The target was a bacterial methylated-DNA--[protein]-cysteine S-methyltransferase.

Target sequence: MDREQFYREIYDIVRAIPPGRVATYGQIASLAGRPLCSRMVGQALHRAPASSRLPCHRVVNSQGRTVPAWPEQKILLENEDVAFRSNGHVDMRRSRWNPETE

Starting minibinder: SIDYRDVLDQVLVFMYRQLVGDNEEAREAMRRVGIFFDADDGDGAEDILESLRDIKEFVREFRRSGFLDDEGFRRVMERVERAMRRIERSQ

Folding the sequences together gives this model.
């Protein structure tokens, strides 16, 4: 799978994340067939055309942390009824996307 | 002990605060930079030092694009250098 095909897989997966759910960079890498390439997921989302309108706010790190320097991300997730823990991270037990059942 | 990921996060937040005002392109560019680093699970000192070196290149790009003025550029570069020295001294 070349880089452009991998990026298209990533974009398709991110587009499929339902409102009110989150996925991790590592989860997306695994779904795209390269489970050790979570950094490449970040690179793909960094380079995504604005016209793609991807719901990047639904992507968090393995701890449920939102992107630093993007304060709107938490607001967008709260508007979709995503719960946050007191440490400011997403409650992953409640909100992690399970694509096999959703 | 030093939380190296937090040092990186604070530099990114500081950079966001130095952006020229009322510039949506600058905010979008900063969001994309934030995503770039958030996907990296490397939390060791050398991992974060490499990320800080990458931030220097983004800061130069932001200056060229008009997203930071000269004073903002200087402030962010100084903050990055200070963060790097702090991590280097902790080792």
């Amino acid at each position: 799978m070349d880089r452009e095909q991998f990026y298209r897989e990533i974009y398709d997966i991110v587009r499929a994340i339902p409102p009110g759910r989150v996925a991790t960079y590592g989860q997306i890498a695994s779904l795209a067939g390269r489970p050790l390439c979570s950094r490449m997921v970040g690179q793909a989302l960094h380079r995504a055309p604005a016209s793609s309108r991807l719901p990047c706010h639904r992507v968090v790190n393995s701890q449920g942390r939102t992107v630093p320097a993007w304060p709107e991300q938490k607001i967008l997730l709260e508007n979709e009824d995503v719960a946050f823990r007191s440490n400011g991270h997403v409650d992953m037990r409640r909100s992690r996307w399970n694509p096999e059942t959703e | 002990s030093i939380d190296y990921r937090d040092v990186l996060d604070q530099v990114l937040v500081f950079m966001y605060r130095q952006l020229v005002g009322d510039n949506e392109e600058a905010r979008e560019a900063m969001r994309r930079v934030g995503i770039f680093f958030d996907a990296d699970d490397g939390d060791g000192a050398e991992d974060i030092l490499e990320s800080l070196r990458d931030i220097k290149e983004f800061v130069r790009e932001f200056r060229r694009s008009g997203f930071l003025d000269d004073e903002g550029f200087r402030r962010v570069m100084e903050r990055v250098e200070r963060a790097m020295r702090r991590i280097e001294r902790s080792q």

Nothing was measured in a lab: every structure and outcome here was a computed prediction.

The first round put arginine in place of the binder's Tyr16, in helix 1, and computed binding went up. Tyrosine had simply rested against the target's Ala69. Arginine hydrogen-bonded to that residue's backbone, lay against Pro71 and formed a salt bridge with Glu72, so a long, positive side chain seemed to suit this patch. This design became the incumbent, the one to build on.

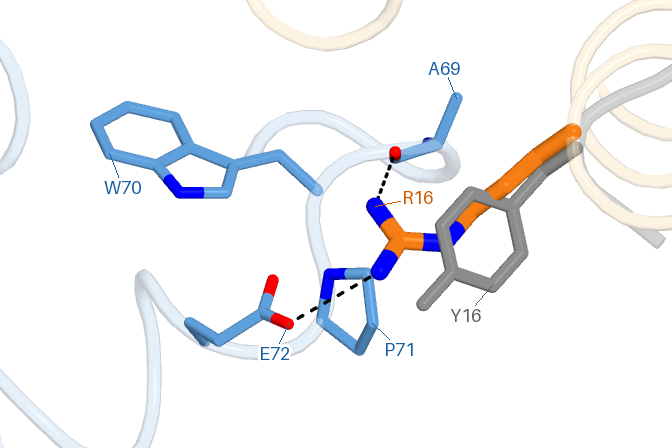
Arginine (orange) in place of Tyr16 (gray), with the target's Ala69, Trp70, Pro71 and Glu72 in blue. Dashes in these pictures mark polar contacts in a single prediction; only those that persist from model to model count as bonds in the text.

Aspartate in place of Arg32, in the binder's helix 2, was strongly disfavored by the calculation. Both residues touched the target's His46, but only arginine hydrogen-bonded to the backbone of His46 and Ala48. Aspartate is short and cannot donate to backbone carbonyls, which probably explained the loss.

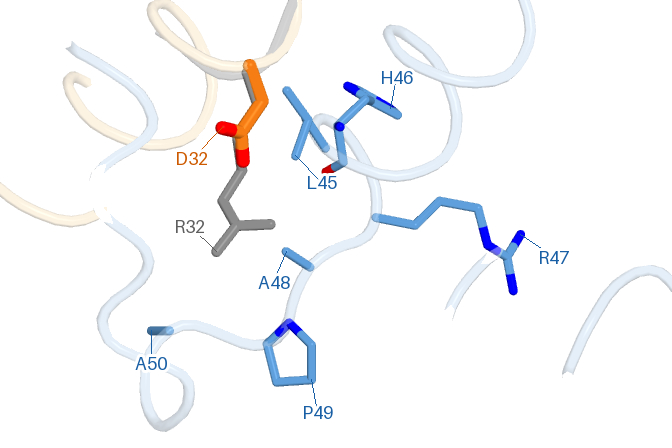
Aspartate in place of Arg32, beside the target's Leu45 through Ala50.

Next came threonine in place of Phe58, in the binder's helix 3, and it was predicted to be harmful. The phenyl ring had leaned on the target's His46, whereas threonine, apparently too small, found no lasting partner.

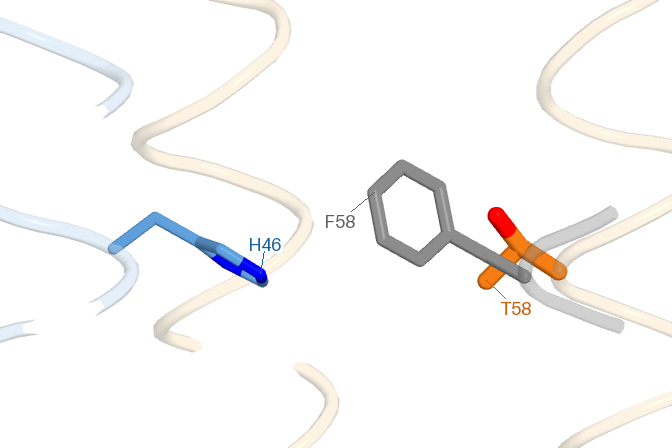
Threonine in place of Phe58, with the target's His46.

Round four combined leucine in place of Arg5, glutamine in place of Met30 and alanine in place of Arg32, and computed binding fell sharply. On the target, Arg65 had met the like-charged Arg5 of the binder, and Ala69 had grazed its Met30. The mutant could not be placed reliably. Losing the binder's Arg32 hydrogen bonds was a plausible cause, though this round did not isolate it.

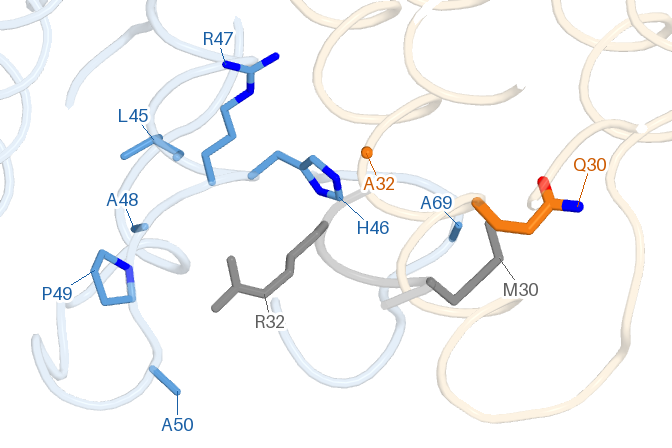
Alanine in place of Arg32 and glutamine in place of Met30, with the target's Leu45 through Ala50 and Ala69.

Glutamate in place of the binder's Phe58 was disfavored. Contact with the target's His46 disappeared again, and the binder's Arg32 also lost the hydrogen bond from its own backbone to that histidine. Both polar replacements suggested that a large nonpolar face was useful here.

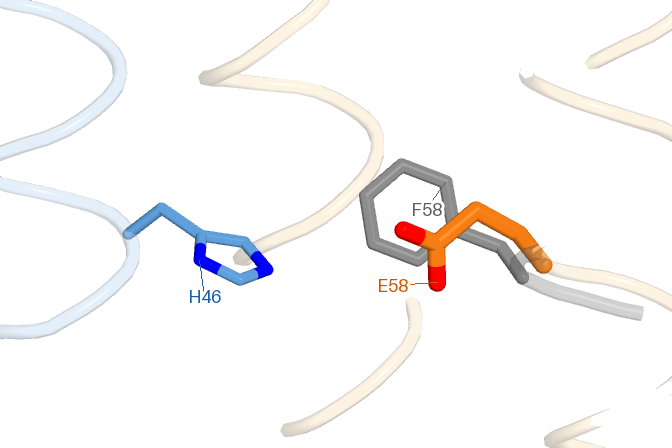
Glutamate in place of Phe58, with the target's His46.

With alanine in place of Gly72, in the binder's helix 4, computed binding hardly moved. Neither residue made lasting contact with the target. The binder's Asp40 stopped resting against the target's Arg39, at no evident cost, and the incumbent stayed.

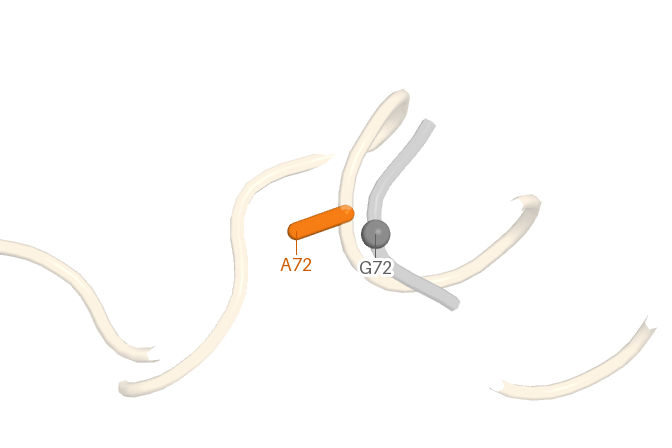
Alanine in place of Gly72, with no target residue near enough to draw.

Lysine in place of the binder's Arg16 was predicted to be very harmful. The charge was unchanged, yet lysine only brushed the target's Ala69, Pro71 and Glu72, without the hydrogen bond or salt bridge. Arginine's broad guanidinium group could probably engage backbone and carboxylate together in a way that a single amine could not.

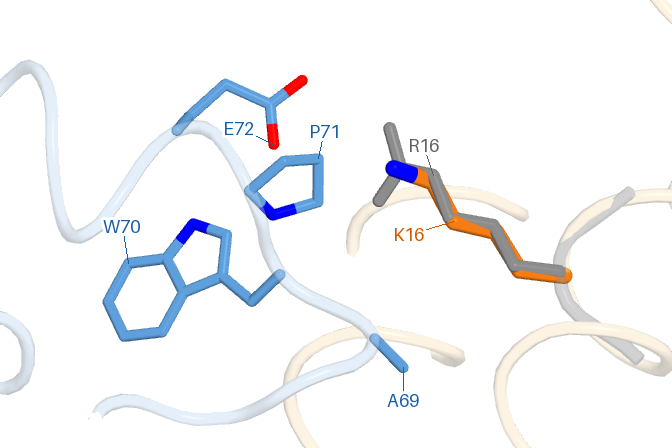
Lysine in place of Arg16, near the target's Ala69 through Glu72.

Round eight brought valine in place of Asp9, tryptophan in place of Arg31 and asparagine in place of Val33, a set the calculation strongly disfavored. The binder's Asp9 had formed a salt bridge with the target's Arg65 and touched Pro68. Its Arg31 had lain against the target's Trp70, while its Val33 scarcely reached His46. Valine could not supply that salt bridge, but with no dependable model of the new complex, the blame could not be divided.

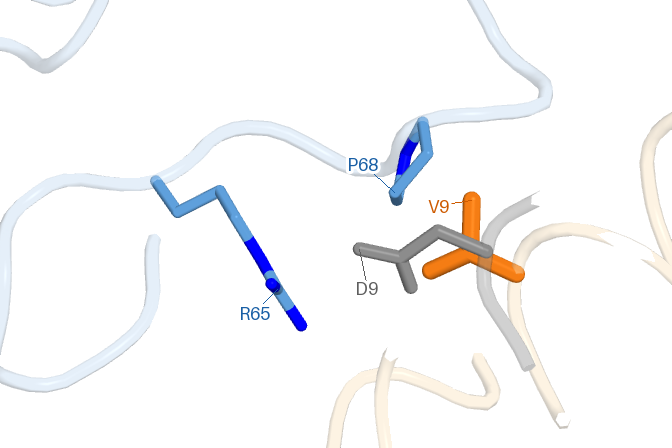
Valine in place of Asp9, with the target's Arg65 and Pro68.

Tryptophan in place of Asp9, threonine in place of Ala39 and glutamine in place of Asp40 together sent computed binding far down. The two aspartates had paired with the target's Arg65 and Arg39, and the alanine, in a binder loop, had sat against the target's Tyr25. The mutant's placement was uncertain, so lost charge and added bulk both remained possible explanations.

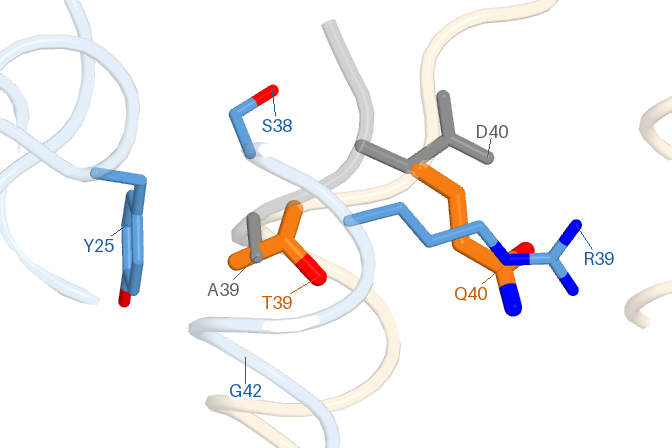
Threonine in place of Ala39 and glutamine in place of Asp40, with the target's Tyr25, Ser38, Arg39 and Gly42.

In round ten, tryptophan in place of Asp54, in the binder's helix 3, was predicted to be harmful. Aspartate had made a salt bridge with the target's Arg39, and the large, neutral ring gained no steady contact in exchange. An acid seemed the better match, and the incumbent still carried only the mutation from round one.

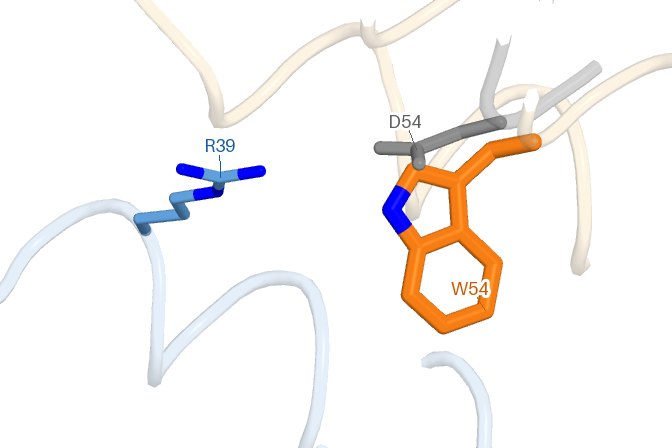
Tryptophan in place of Asp54, with the target's Arg39.

Leucine in place of Phe36, in the binder's helix 2, was favored by the calculation. Both side chains nestled against the target's Gln43 and His46, while the binder's Asp40 lost its packing against the target's Arg39, so the contacts did not explain the gain. The smaller hydrophobic group may simply have fitted more easily. Leu36 joined Arg16 in the incumbent.

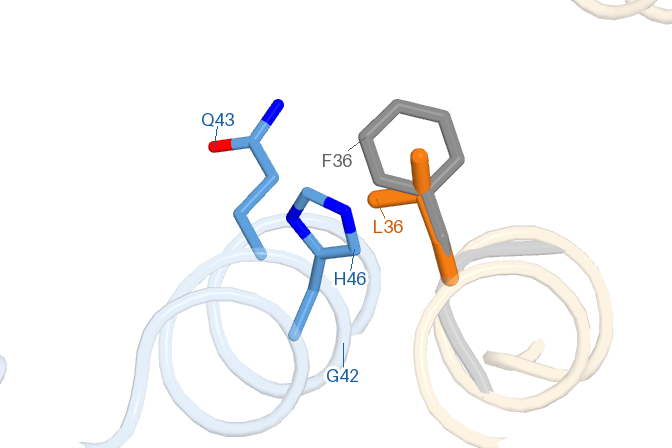
Leucine in place of Phe36, with the target's Gly42, Gln43 and His46.

Round twelve put glutamate in place of Arg31, glutamine in place of Arg32 and glutamine in place of Asp40, and computed binding dropped steeply. The binder's Glu31 kept contact with the target's Trp70 and added a hydrogen bond, but brought negative charge near the target's Glu72. Its Gln32 still bonded to the target's backbone at Ala48, but no longer at His46. Its Gln40 settled against the target's Arg39, and its Met30 came away from Ala69. Repulsion and poorer backbone bonding could each have contributed.

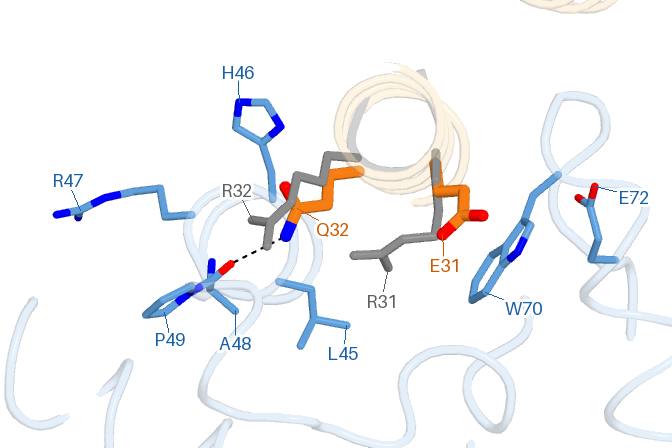
Glutamine in place of Arg32 and glutamate in place of Arg31, with the target's Leu45 through Pro49, Trp70 and Glu72.

Serine in place of Asp40, in the binder's loop, was predicted to be harmless. In this incumbent the aspartate only skimmed the target's Arg39, as did serine, so there was apparently little to lose. The mutation was not kept.

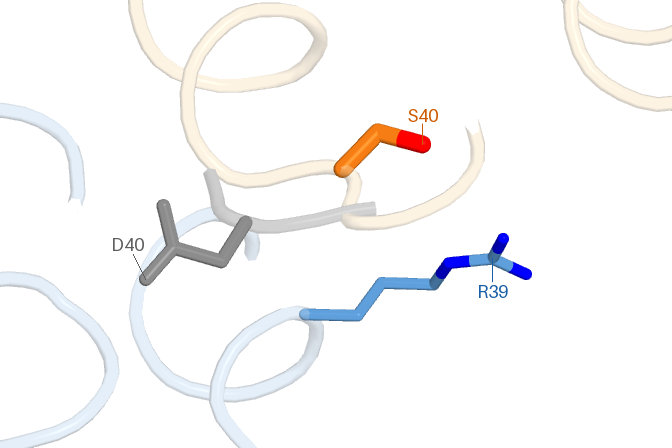
Serine in place of Asp40, with the old binder laid onto the new pose beside the target's Arg39.

Then came glutamate in place of Arg16, alanine in place of Leu36 and leucine in place of Ala39, which were heavily disfavored. No trustworthy arrangement of the complex emerged. The mutations reversed the charge facing the target's Glu72, trimmed the side chain covering its Gln43 and His46, and added bulk beside its Tyr25. Any of these might have mattered.

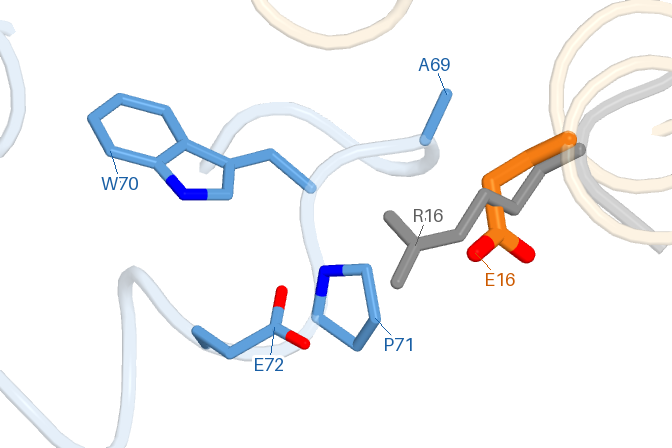
Glutamate in place of Arg16, near the target's Ala69 through Glu72.

Threonine in place of the binder's Asp40 left computed binding essentially level. It made fuller contact with the target's Arg39 than aspartate had, without any clear benefit. The position seemed tolerant of small polar residues, and the incumbent kept its aspartate.

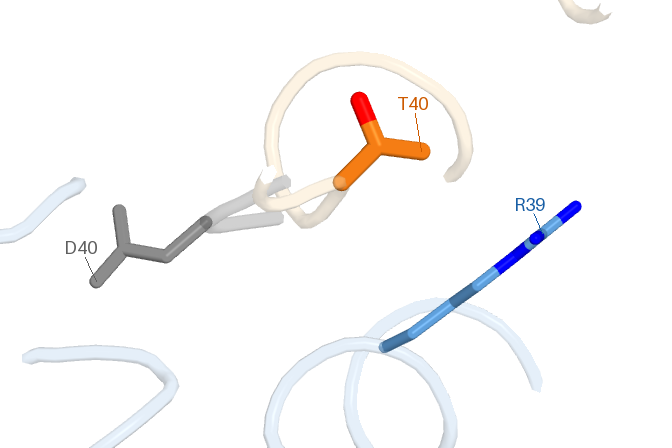
Threonine in place of Asp40, with the old binder laid onto the new pose beside the target's Arg39.

Methionine in place of Arg31, histidine in place of Asp38 and glutamate in place of Asp54 were together predicted to be helpful. In the binder's loop, Asp38 had hydrogen-bonded to the target's Tyr25, touched Tyr25 and Val67, and formed a salt bridge with Arg65. Histidine gave up the salt bridge but kept the rest, also reaching the target's Val60, Asn61 and Thr66 and hydrogen-bonding to the backbone of Arg65 and Thr66.

The binder's Met31 preserved contact with the target's Trp70. Its Asp54 had no steady partner in this incumbent, and the longer glutamate restored the salt bridge to the target's Arg39. Elsewhere, the binder's Arg16 gained packing against the target's Ala69, and its Asp40 a hydrogen bond to Ser62, while its Arg5 left the target's Arg65 and its Arg32 lost packing against His46. Histidine's wider reach was a tempting explanation, but no mutation was isolated. All three were kept.

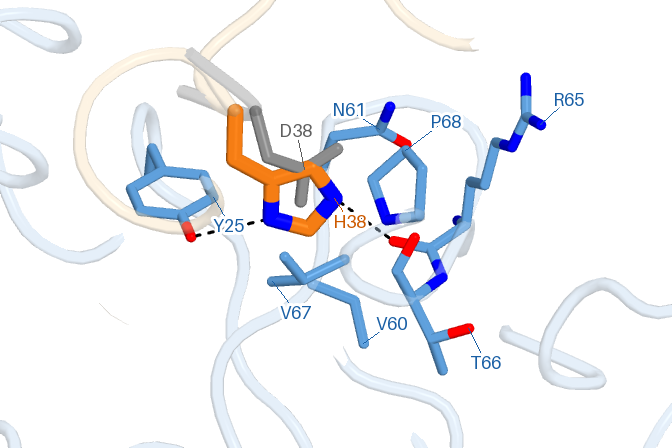
Histidine in place of Asp38, with the target's Tyr25, Val60, Asn61 and Arg65 through Pro68.

That design, carrying Arg16, Met31, Leu36, His38 and Glu54, was the best overall, with a confidently modelled interface and computed binding far above that of the start.

Final sequence: SIDYRDVLDQVLVFMRRQLVGDNEEAREAMMRVGILFHADDGDGAEDILESLREIKEFVREFRRSGFLDDEGFRRVMERVERAMRRIERSQ

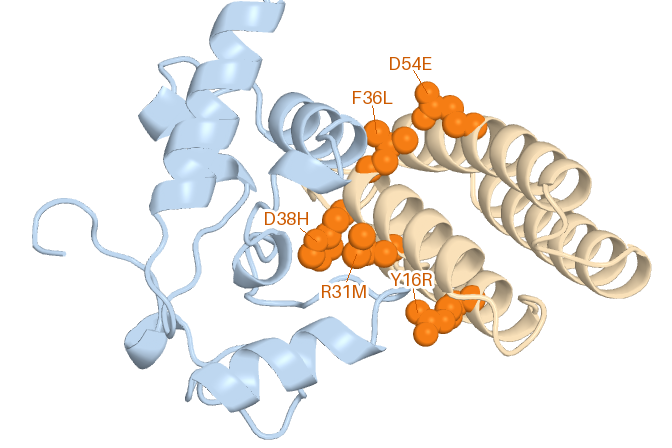
The whole final complex, with the target pale blue, the binder pale orange and the side chains that differ from the start as orange spheres.

So what did this target want from a binder? The predictions most clearly favored arginine at binder positions 16 and 32, one reaching the target's Glu72 and Ala69 backbone, the other its backbone at His46 and Ala48. Around the target's His46 they favored nonpolar side chains, with leucine preferred to phenylalanine at binder position 36 and phenylalanine retained at 58. An acid at binder position 54 suited the target's Arg39.

Support was less direct, coming only from combined mutations, for the binder's Asp9 facing the target's Arg65, its Met31 against Trp70, and its His38 and small Ala39 beside Tyr25. Binder position 40 tolerated serine or threonine, and 72 tolerated alanine. The calculations argued against lysine at 16, aspartate at 32, tryptophan at 54, and threonine or glutamate at 58.